Client: The target is large ribosomal subunit protein uL11 from Metamycoplasma arthritidis.

Target sequence: MAKEIVRKAKLQFPAGQAKPGPALAGVGINMPEFTKAFNDQTRDRGQEPVPVLITVYKDKSFEFKLFTSPTAYKLTQIAKIKKGSSKANKEKVATITLDQLKEIAEYKLPDLNTNNIDSAMRQIAGTAKQMGIEIEGYAEWLKKGTN

Starting minibinder: GSSSFFALIARAYLRRQLRRAQREAARIERGEIGLDEFLERSAGEDGAPWDDAMFFMTQFVQHAGEFDSPELRRLAADFREVYERFQALQLRPQ

Co-folded model of the target and the binder:
Amino acid sequence: MAKEIVRKAKLQFPAGQAKPGPALAGVGINMPEFTKAFNDQTRDRGQEPVPVLITVYKDKSFEFKLFTSPTAYKLTQIAKIKKGSSKANKEKVATITLDQLKEIAEYKLPDLNTNNIDSAMRQIAGTAKQMGIEIEGYAEWLKKGTN
Amino acid sequence: GSSSFFALIARAYLRRQLRRAQREAARIERGEIGLDEFLERSAGEDGAPWDDAMFFMTQFVQHAGEFDSPELRRLAADFREVYERFQALQLRPQ
């Protein structure tokens, strides 16, 4: 029998470090059961933020789906590692390479609605540019017709 | 220290994310889109880099009071308000 869904909630916790709090308490599920399951399933992801979609059923049982870390998080992590990040004017704050863009795109691919790495790279590049992050070699990459 | 984190992010982008989150909250409050449908969108899908917006909302809420500029303090307050709107939407009775 398909259980009737009462609520969906999307939260975000550091990997391995979900804990009770006001946002989780309001969802209406067994908090120790959720935090143990979440923490067990994310223990190999360091301390990165993990988005989670929780589905709550009428009988108060639940399921949850984990996502890859937010694109903005990965972009700031990569940009912080790159030495020589420019303190740009108000629109440019860092620079990354095309290889780093591809790495993030490959990481995010399971969460995107495409299985095309070039399309994923264009989506991630759009976010990066809005954040003020330049991508070395991106304009030339686009001109090679891999759009 | 959270000011070094926000130094990696253009202010115009933070303002854009705020306005987008405010518009989405209003649309859900008015019933123009369903909350469940909105929450299921992944990052990078059209109209819903939700996971990124949630990330920034949580960073601003967690680091409120640590900012050293009036602009960041105003952004933090505005992000806190929209974050509370989304939490209320997720907790509404049926």

Consultant: All structures and shifts in binding here are computed predictions, not measurements.

Client: What happens if binder Ala12 goes to Asn?

Consultant: The change is computed to be neutral, so the starting design remains the reference, the best so far. Neither side chain at this first-helix position keeps hold of the target, though binder Phe55 gains a backbone hydrogen bond to target Gln12.

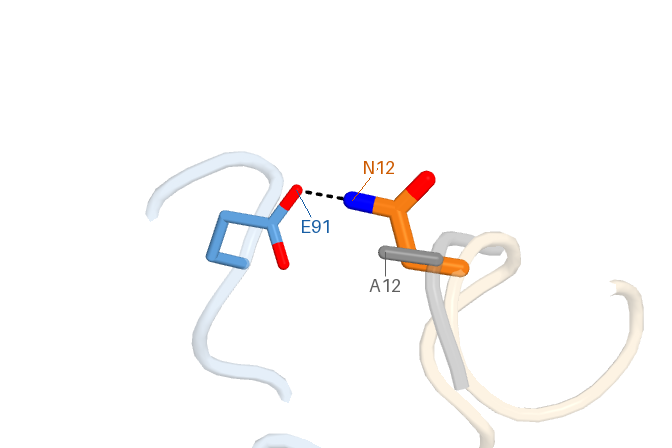
Binder Ala12 to Asn near target Glu91, with the old side chain gray, the new one orange and target residues blue. The close-ups each come from a single predicted structure, whose polar contacts are dashed; the text goes by what most predictions agree on, which may be fewer bonds.

Client: And binder Trp50 to Asp?

Consultant: This too is computed to be neutral, and is not kept. In this reference, Trp50 in the third helix has no lasting contact with the target, and aspartate finds none either.

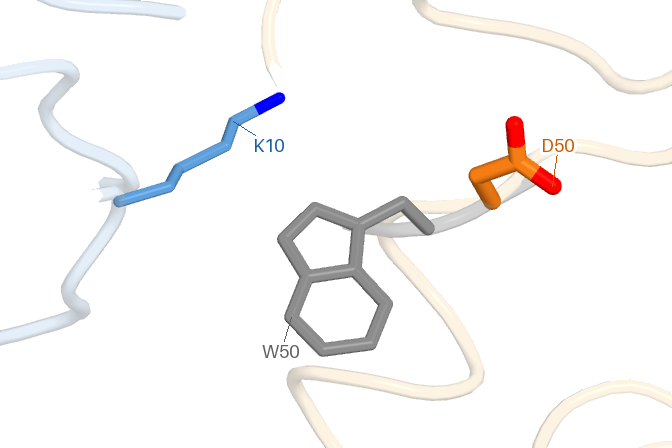
Binder Trp50 to Asp, with target Lys10.

Client: How about binder Arg92 to Tyr?

Consultant: It is computed to make little difference, and the reference stands. The loop arginine only grazes target Arg7, so there seems little to lose when tyrosine makes no stable contact. Elsewhere, binder Leu8 trades target Lys80 for Val93, and binder Ile9 leaves target Thr76.

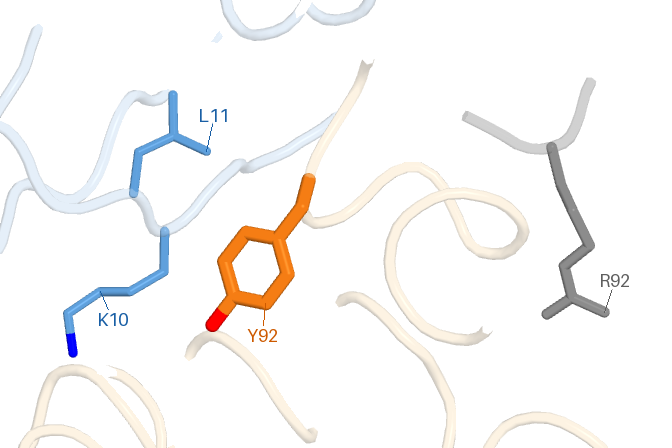
Binder Arg92 to Tyr, with the old binder overlaid on the new pose beside target Lys10 and Leu11.

Client: What does binder Asp51 to Gln do?

Consultant: That is computed to be unfavorable. From the third helix, aspartate forms a salt bridge with target Lys10 and a backbone hydrogen bond to target Gln12. Glutamine still rests against target Pro51 and Pro70 but loses both polar links. They probably outweigh any relief from removing a negative charge near target Asp111.

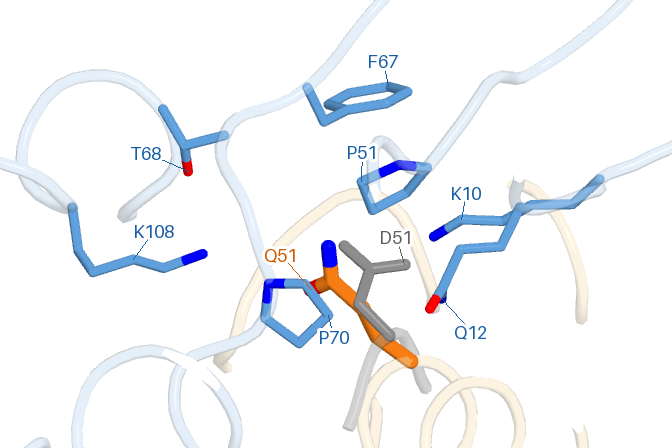
Binder Asp51 to Gln among target residues including Lys10, Gln12, Pro51 and Pro70.

Client: And binder Gln90 to Met?

Consultant: This change is computed to be favorable, and the candidate becomes the reference. Both residues, in the fourth helix, make a backbone hydrogen bond to target Arg7. Methionine gives up glutamine's hydrogen bond to the backbone of target Lys10 and instead lies against target Ala9 and Lys10. A flexible nonpolar chain plausibly suits the alanine and the lysine's hydrocarbon stem.

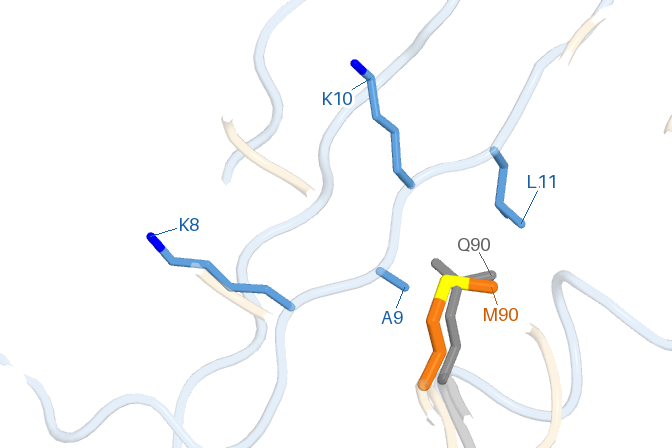
Binder Gln90 to Met, with target Lys8, Ala9, Lys10 and Leu11.

Client: What about binder Asp52 to Phe?

Consultant: Against the Met90 reference, it is computed to be unfavorable. This third-helix aspartate hydrogen-bonds to the backbone of target Thr71 and Ala72 and fits against both. Phenylalanine cannot make those bonds and merely brushes Ala72, suggesting that a small polar group fits better.

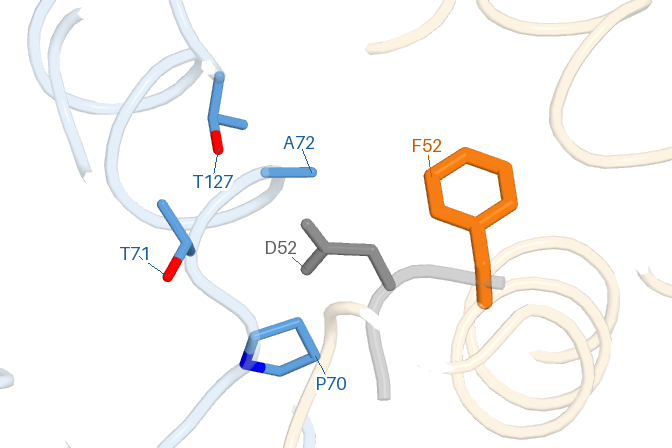
Binder Asp52 to Phe, with target Pro70, Thr71, Ala72 and Thr127.

Client: How does binder Tyr13 to Glu fare?

Consultant: It is computed to be strongly unfavorable. The first-helix tyrosine covers target Thr127, Gln130 and Met131, whereas glutamate reaches only Met131 and Gly132. Replacing a broad ring with a charge beside methionine likely costs packing and is awkward to bury. Binder Ile9, Leu39 and Glu40 also lose some packing, while Asp51 and Phe55 gain some.

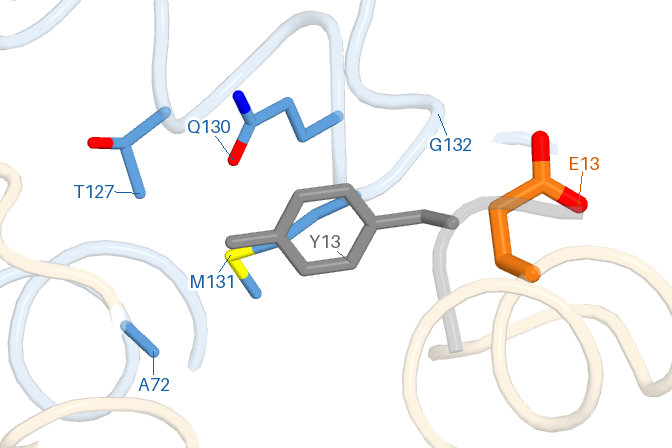
Binder Tyr13 to Glu, with target Thr127, Gln130, Met131 and Gly132.

Client: And binder Arg92 to Ala?

Consultant: The computed effect is neutral, so arginine stays. Alanine makes a backbone hydrogen bond to target Arg7, which arginine hardly meets. With tyrosine also tolerated, this side chain appears to matter little.

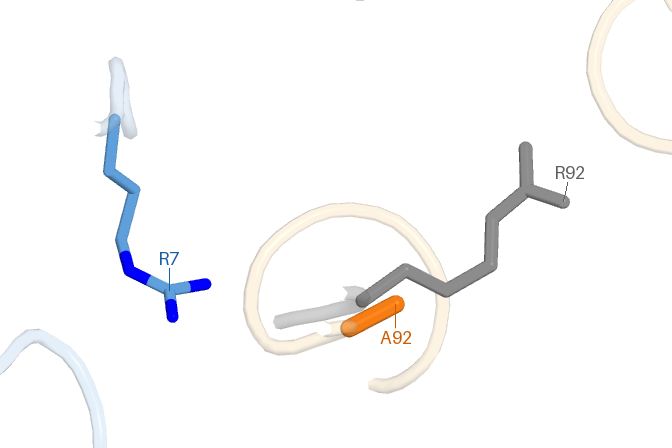
Binder Arg92 to Ala, with target Arg7.

Client: What comes of binder Gln94 to Tyr?

Consultant: That one is computed to be unfavorable. The terminal glutamine nestles against target Val6, while tyrosine only skims it, and binder Leu39 loses its packing with target Lys10. The bulkier ring may fit this edge less well.

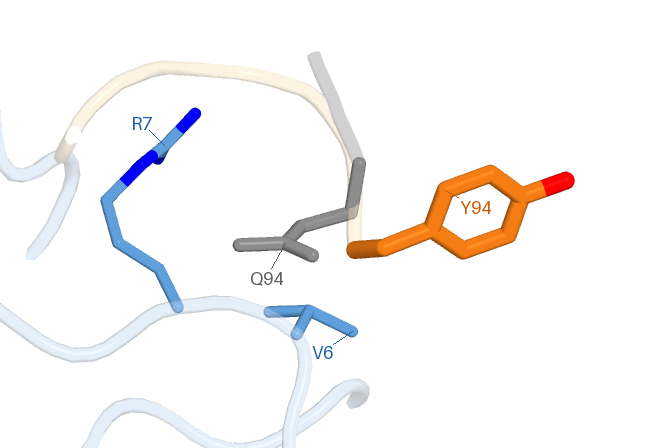
Binder Gln94 to Tyr, with target Val6 and Arg7.

Client: And binder Phe5 to Tyr?

Consultant: Adding the hydroxyl is computed to be unfavorable. The loop residue stays against target Thr76 and adds packing with target Lys80 and a hydrogen bond to target Gln77, so its own contacts don't explain the result. The cost may lie in rearrangements elsewhere, such as binder Asp36 leaving target Lys8 and binder Glu40 leaving target Leu53.

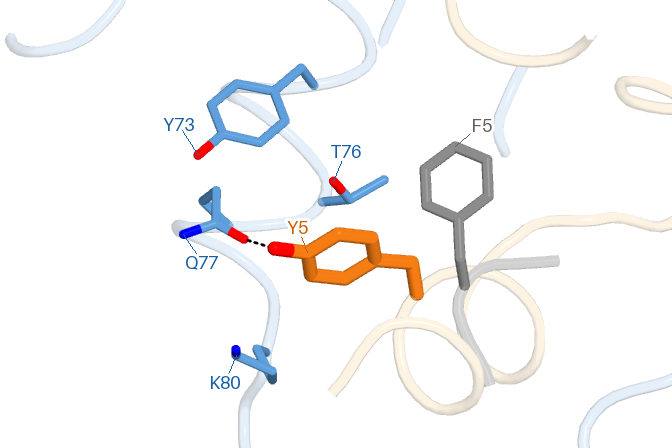
Binder Phe5 to Tyr, with target Tyr73, Thr76, Gln77 and Lys80.

Client: What about binder Ala48 to Asn?

Consultant: It is computed to be favorable, and this candidate, carrying Asn48 and Met90, becomes the reference. The loop alanine has no stable contact and asparagine only grazes target Lys10, so the benefit is probably indirect. Binder Leu8 gains packing with target Thr76, binder Ile9 with target Met131, and binder Ala43 bonds backbone to backbone with target Asp111. In exchange, binder Arg41 and Asp52 lose hydrogen bonds to the target.

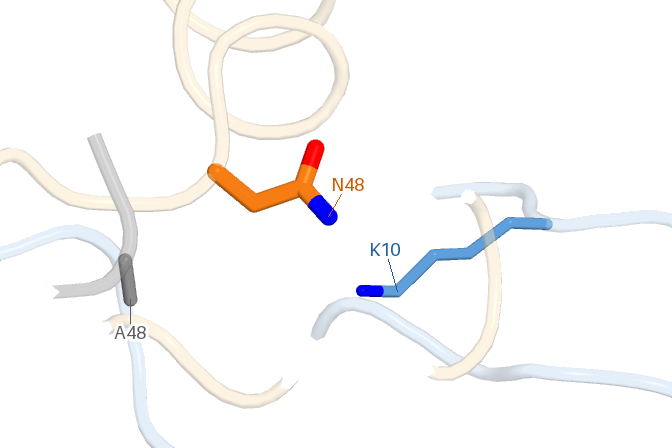
Binder Ala48 to Asn, with target Lys10.

Client: How does binder Ala10 to Ser compare?

Consultant: Serine is computed to be unfavorable here. The loop alanine tucks against target Met131, and their backbones share a hydrogen bond. Serine bonds to the backbone of target Gln130 instead, and binder Arg16 loses its own bond to Gln130. The hydroxyl seems to disturb a close fit that suits a methyl group.

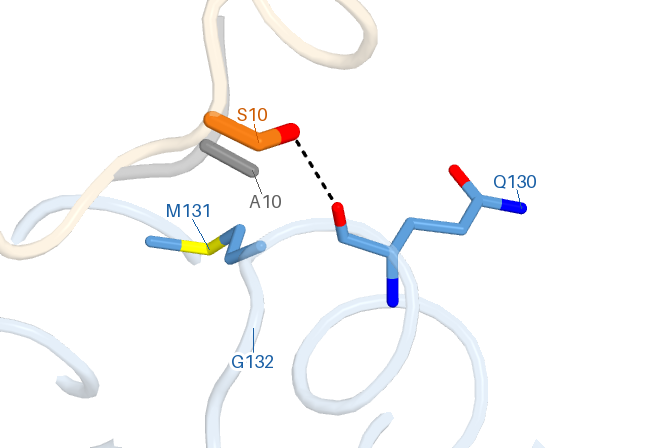
Binder Ala10 to Ser, with target Gln130, Met131 and Gly132.

Client: And binder Leu91 to Ala?

Consultant: This is computed to be neutral, and leucine stays. Alanine keeps the fourth-helix backbone hydrogen bond to target Arg7 but no longer reaches target Gly26 and Val27, and binder Met90 loses its bond to Arg7. Those lost contacts apparently contribute little.

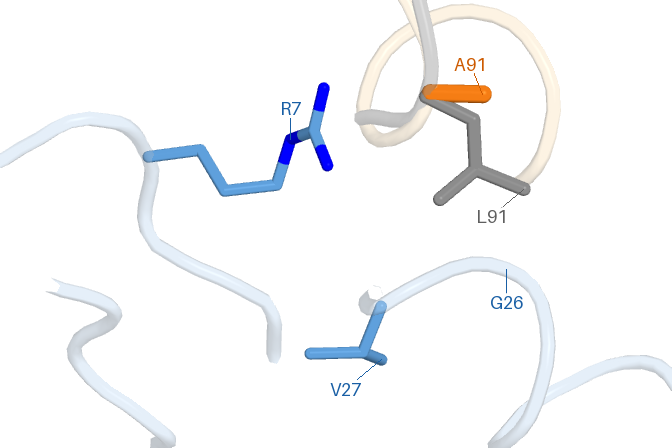
Binder Leu91 to Ala, with target Arg7, Gly26 and Val27.

Client: What does binder Asp46 to His give?

Consultant: The change is computed to be unfavorable. The loop aspartate lightly touches target Gln130, and histidine has no settled partner. Binder Phe55 also loses its backbone hydrogen bond to target Gln12, but these small differences don't clearly account for the outcome.

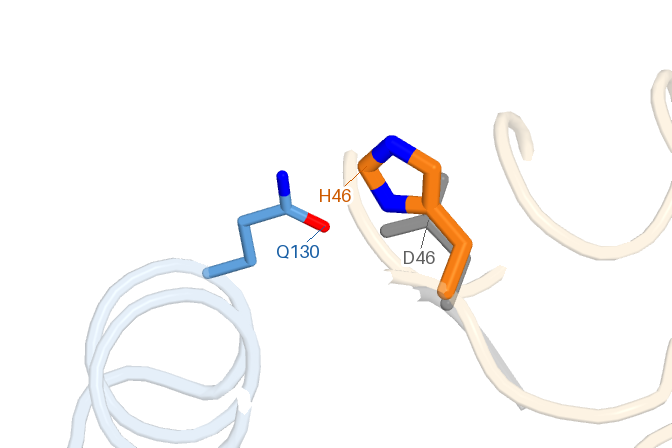
Binder Asp46 to His, with target Gln130.

Client: And binder Ser4 to Glu?

Consultant: Glutamate there is computed to be unfavorable. Neither loop residue engages the target consistently. Binder Trp50 loses a hydrogen bond to the backbone of target Lys10 while binder Asp52 regains one to target Thr71, so any cause is likely indirect.

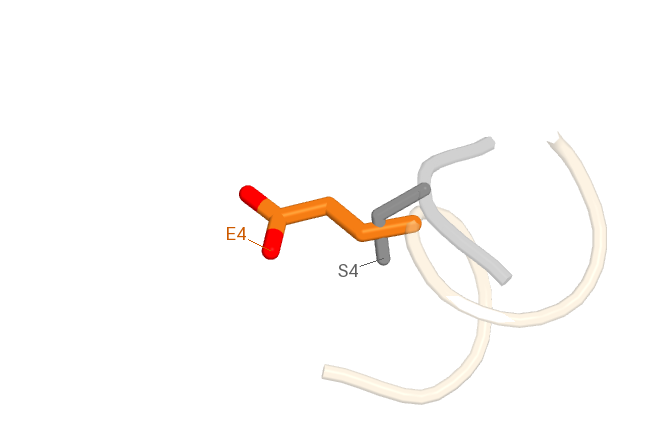
Binder Ser4 to Glu, with no target residue near enough to draw.

Client: How about binder Ala7 to Gly?

Consultant: It is computed to be neutral, leaving the reference as it is. Both loop residues just brush target Val93, so the methyl group seems dispensable.

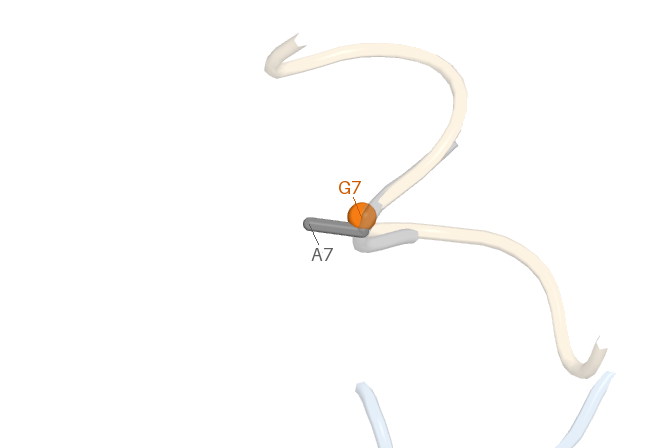
Binder Ala7 to Gly, with no target residue within drawing range.

Client: And binder Met54 to Tyr?

Consultant: Predicted binding is essentially unchanged, and methionine stays. From the third helix, it lies across target Lys10, Leu11 and Gln12. Tyrosine keeps the latter two, which may be enough, even though binder Phe55 loses its backbone hydrogen bond to Gln12.

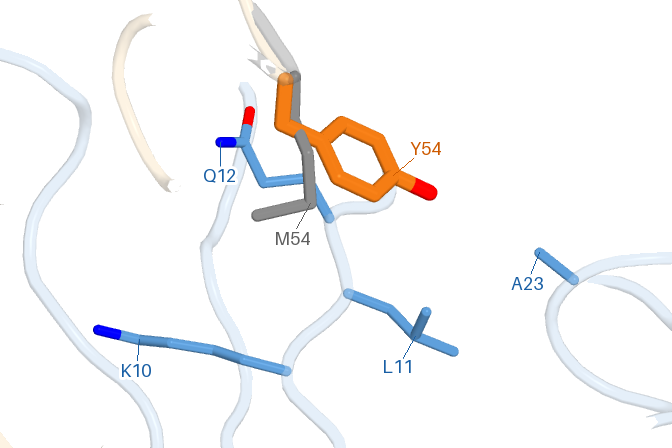
Binder Met54 to Tyr, with target Lys10, Leu11, Gln12 and Ala23.

Client: What happens with binder Trp50 to Ser?

Consultant: That is computed to be strongly unfavorable. In this reference, tryptophan leans on target Lys10 and hydrogen-bonds to its backbone, and serine does neither. Binder Leu8, Ile9 and Arg16 also lose contacts, although Asp51 and Asp52 regain some. Aspartate is tolerated here in the starting design, where Trp50 is not engaged, so the ring's value probably depends on the surrounding design.

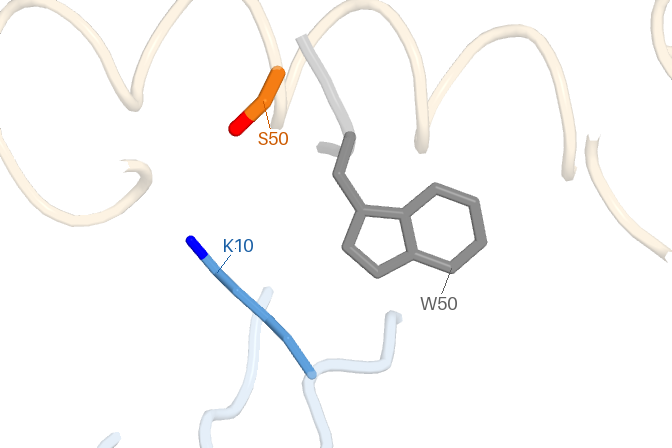
Binder Trp50 to Ser, with target Lys10.

Client: Which candidate comes out best overall?

Consultant: The one combining Gln90 to Met and Ala48 to Asn. It is computed to be far more favorable than the start, and its interface is predicted with confidence.

Its sequence: GSSSFFALIARAYLRRQLRRAQREAARIERGEIGLDEFLERSAGEDGNPWDDAMFFMTQFVQHAGEFDSPELRRLAADFREVYERFQALMLRPQ

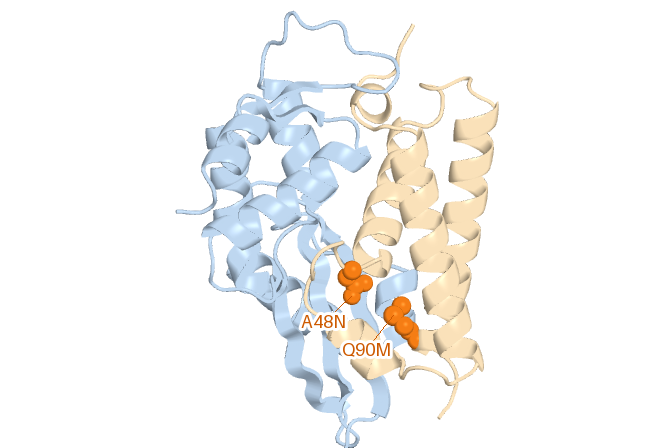
The whole final complex, with the target pale blue, the binder pale orange, and binder Asn48 and Met90 as orange spheres.

Client: So what does this target want from a binder?

Consultant: Along the target strand from Arg7 to Gln12, the predictions favor surrounding Lys10 with an acid at binder position 51, a flexible nonpolar chain at 90 and, once it is engaged, tryptophan at 50. Around target Thr127, Gln130 and Met131, they favor an aromatic ring at binder position 13 and a small nonpolar residue at 10. They also prefer binder Phe5 against target Thr76, and Asn48 in the binder loop, probably for indirect reasons.

The changes they disfavor in the binder are neutralizing Asp51, shrinking an engaged Trp50, putting an acid at 13 or 4, adding a hydroxyl at 5 or 10, and placing the tested rings at 46, 52 or 94. Binder positions 7, 12, 54, 91 and 92 tolerate the substitutions tried, with no predicted gain.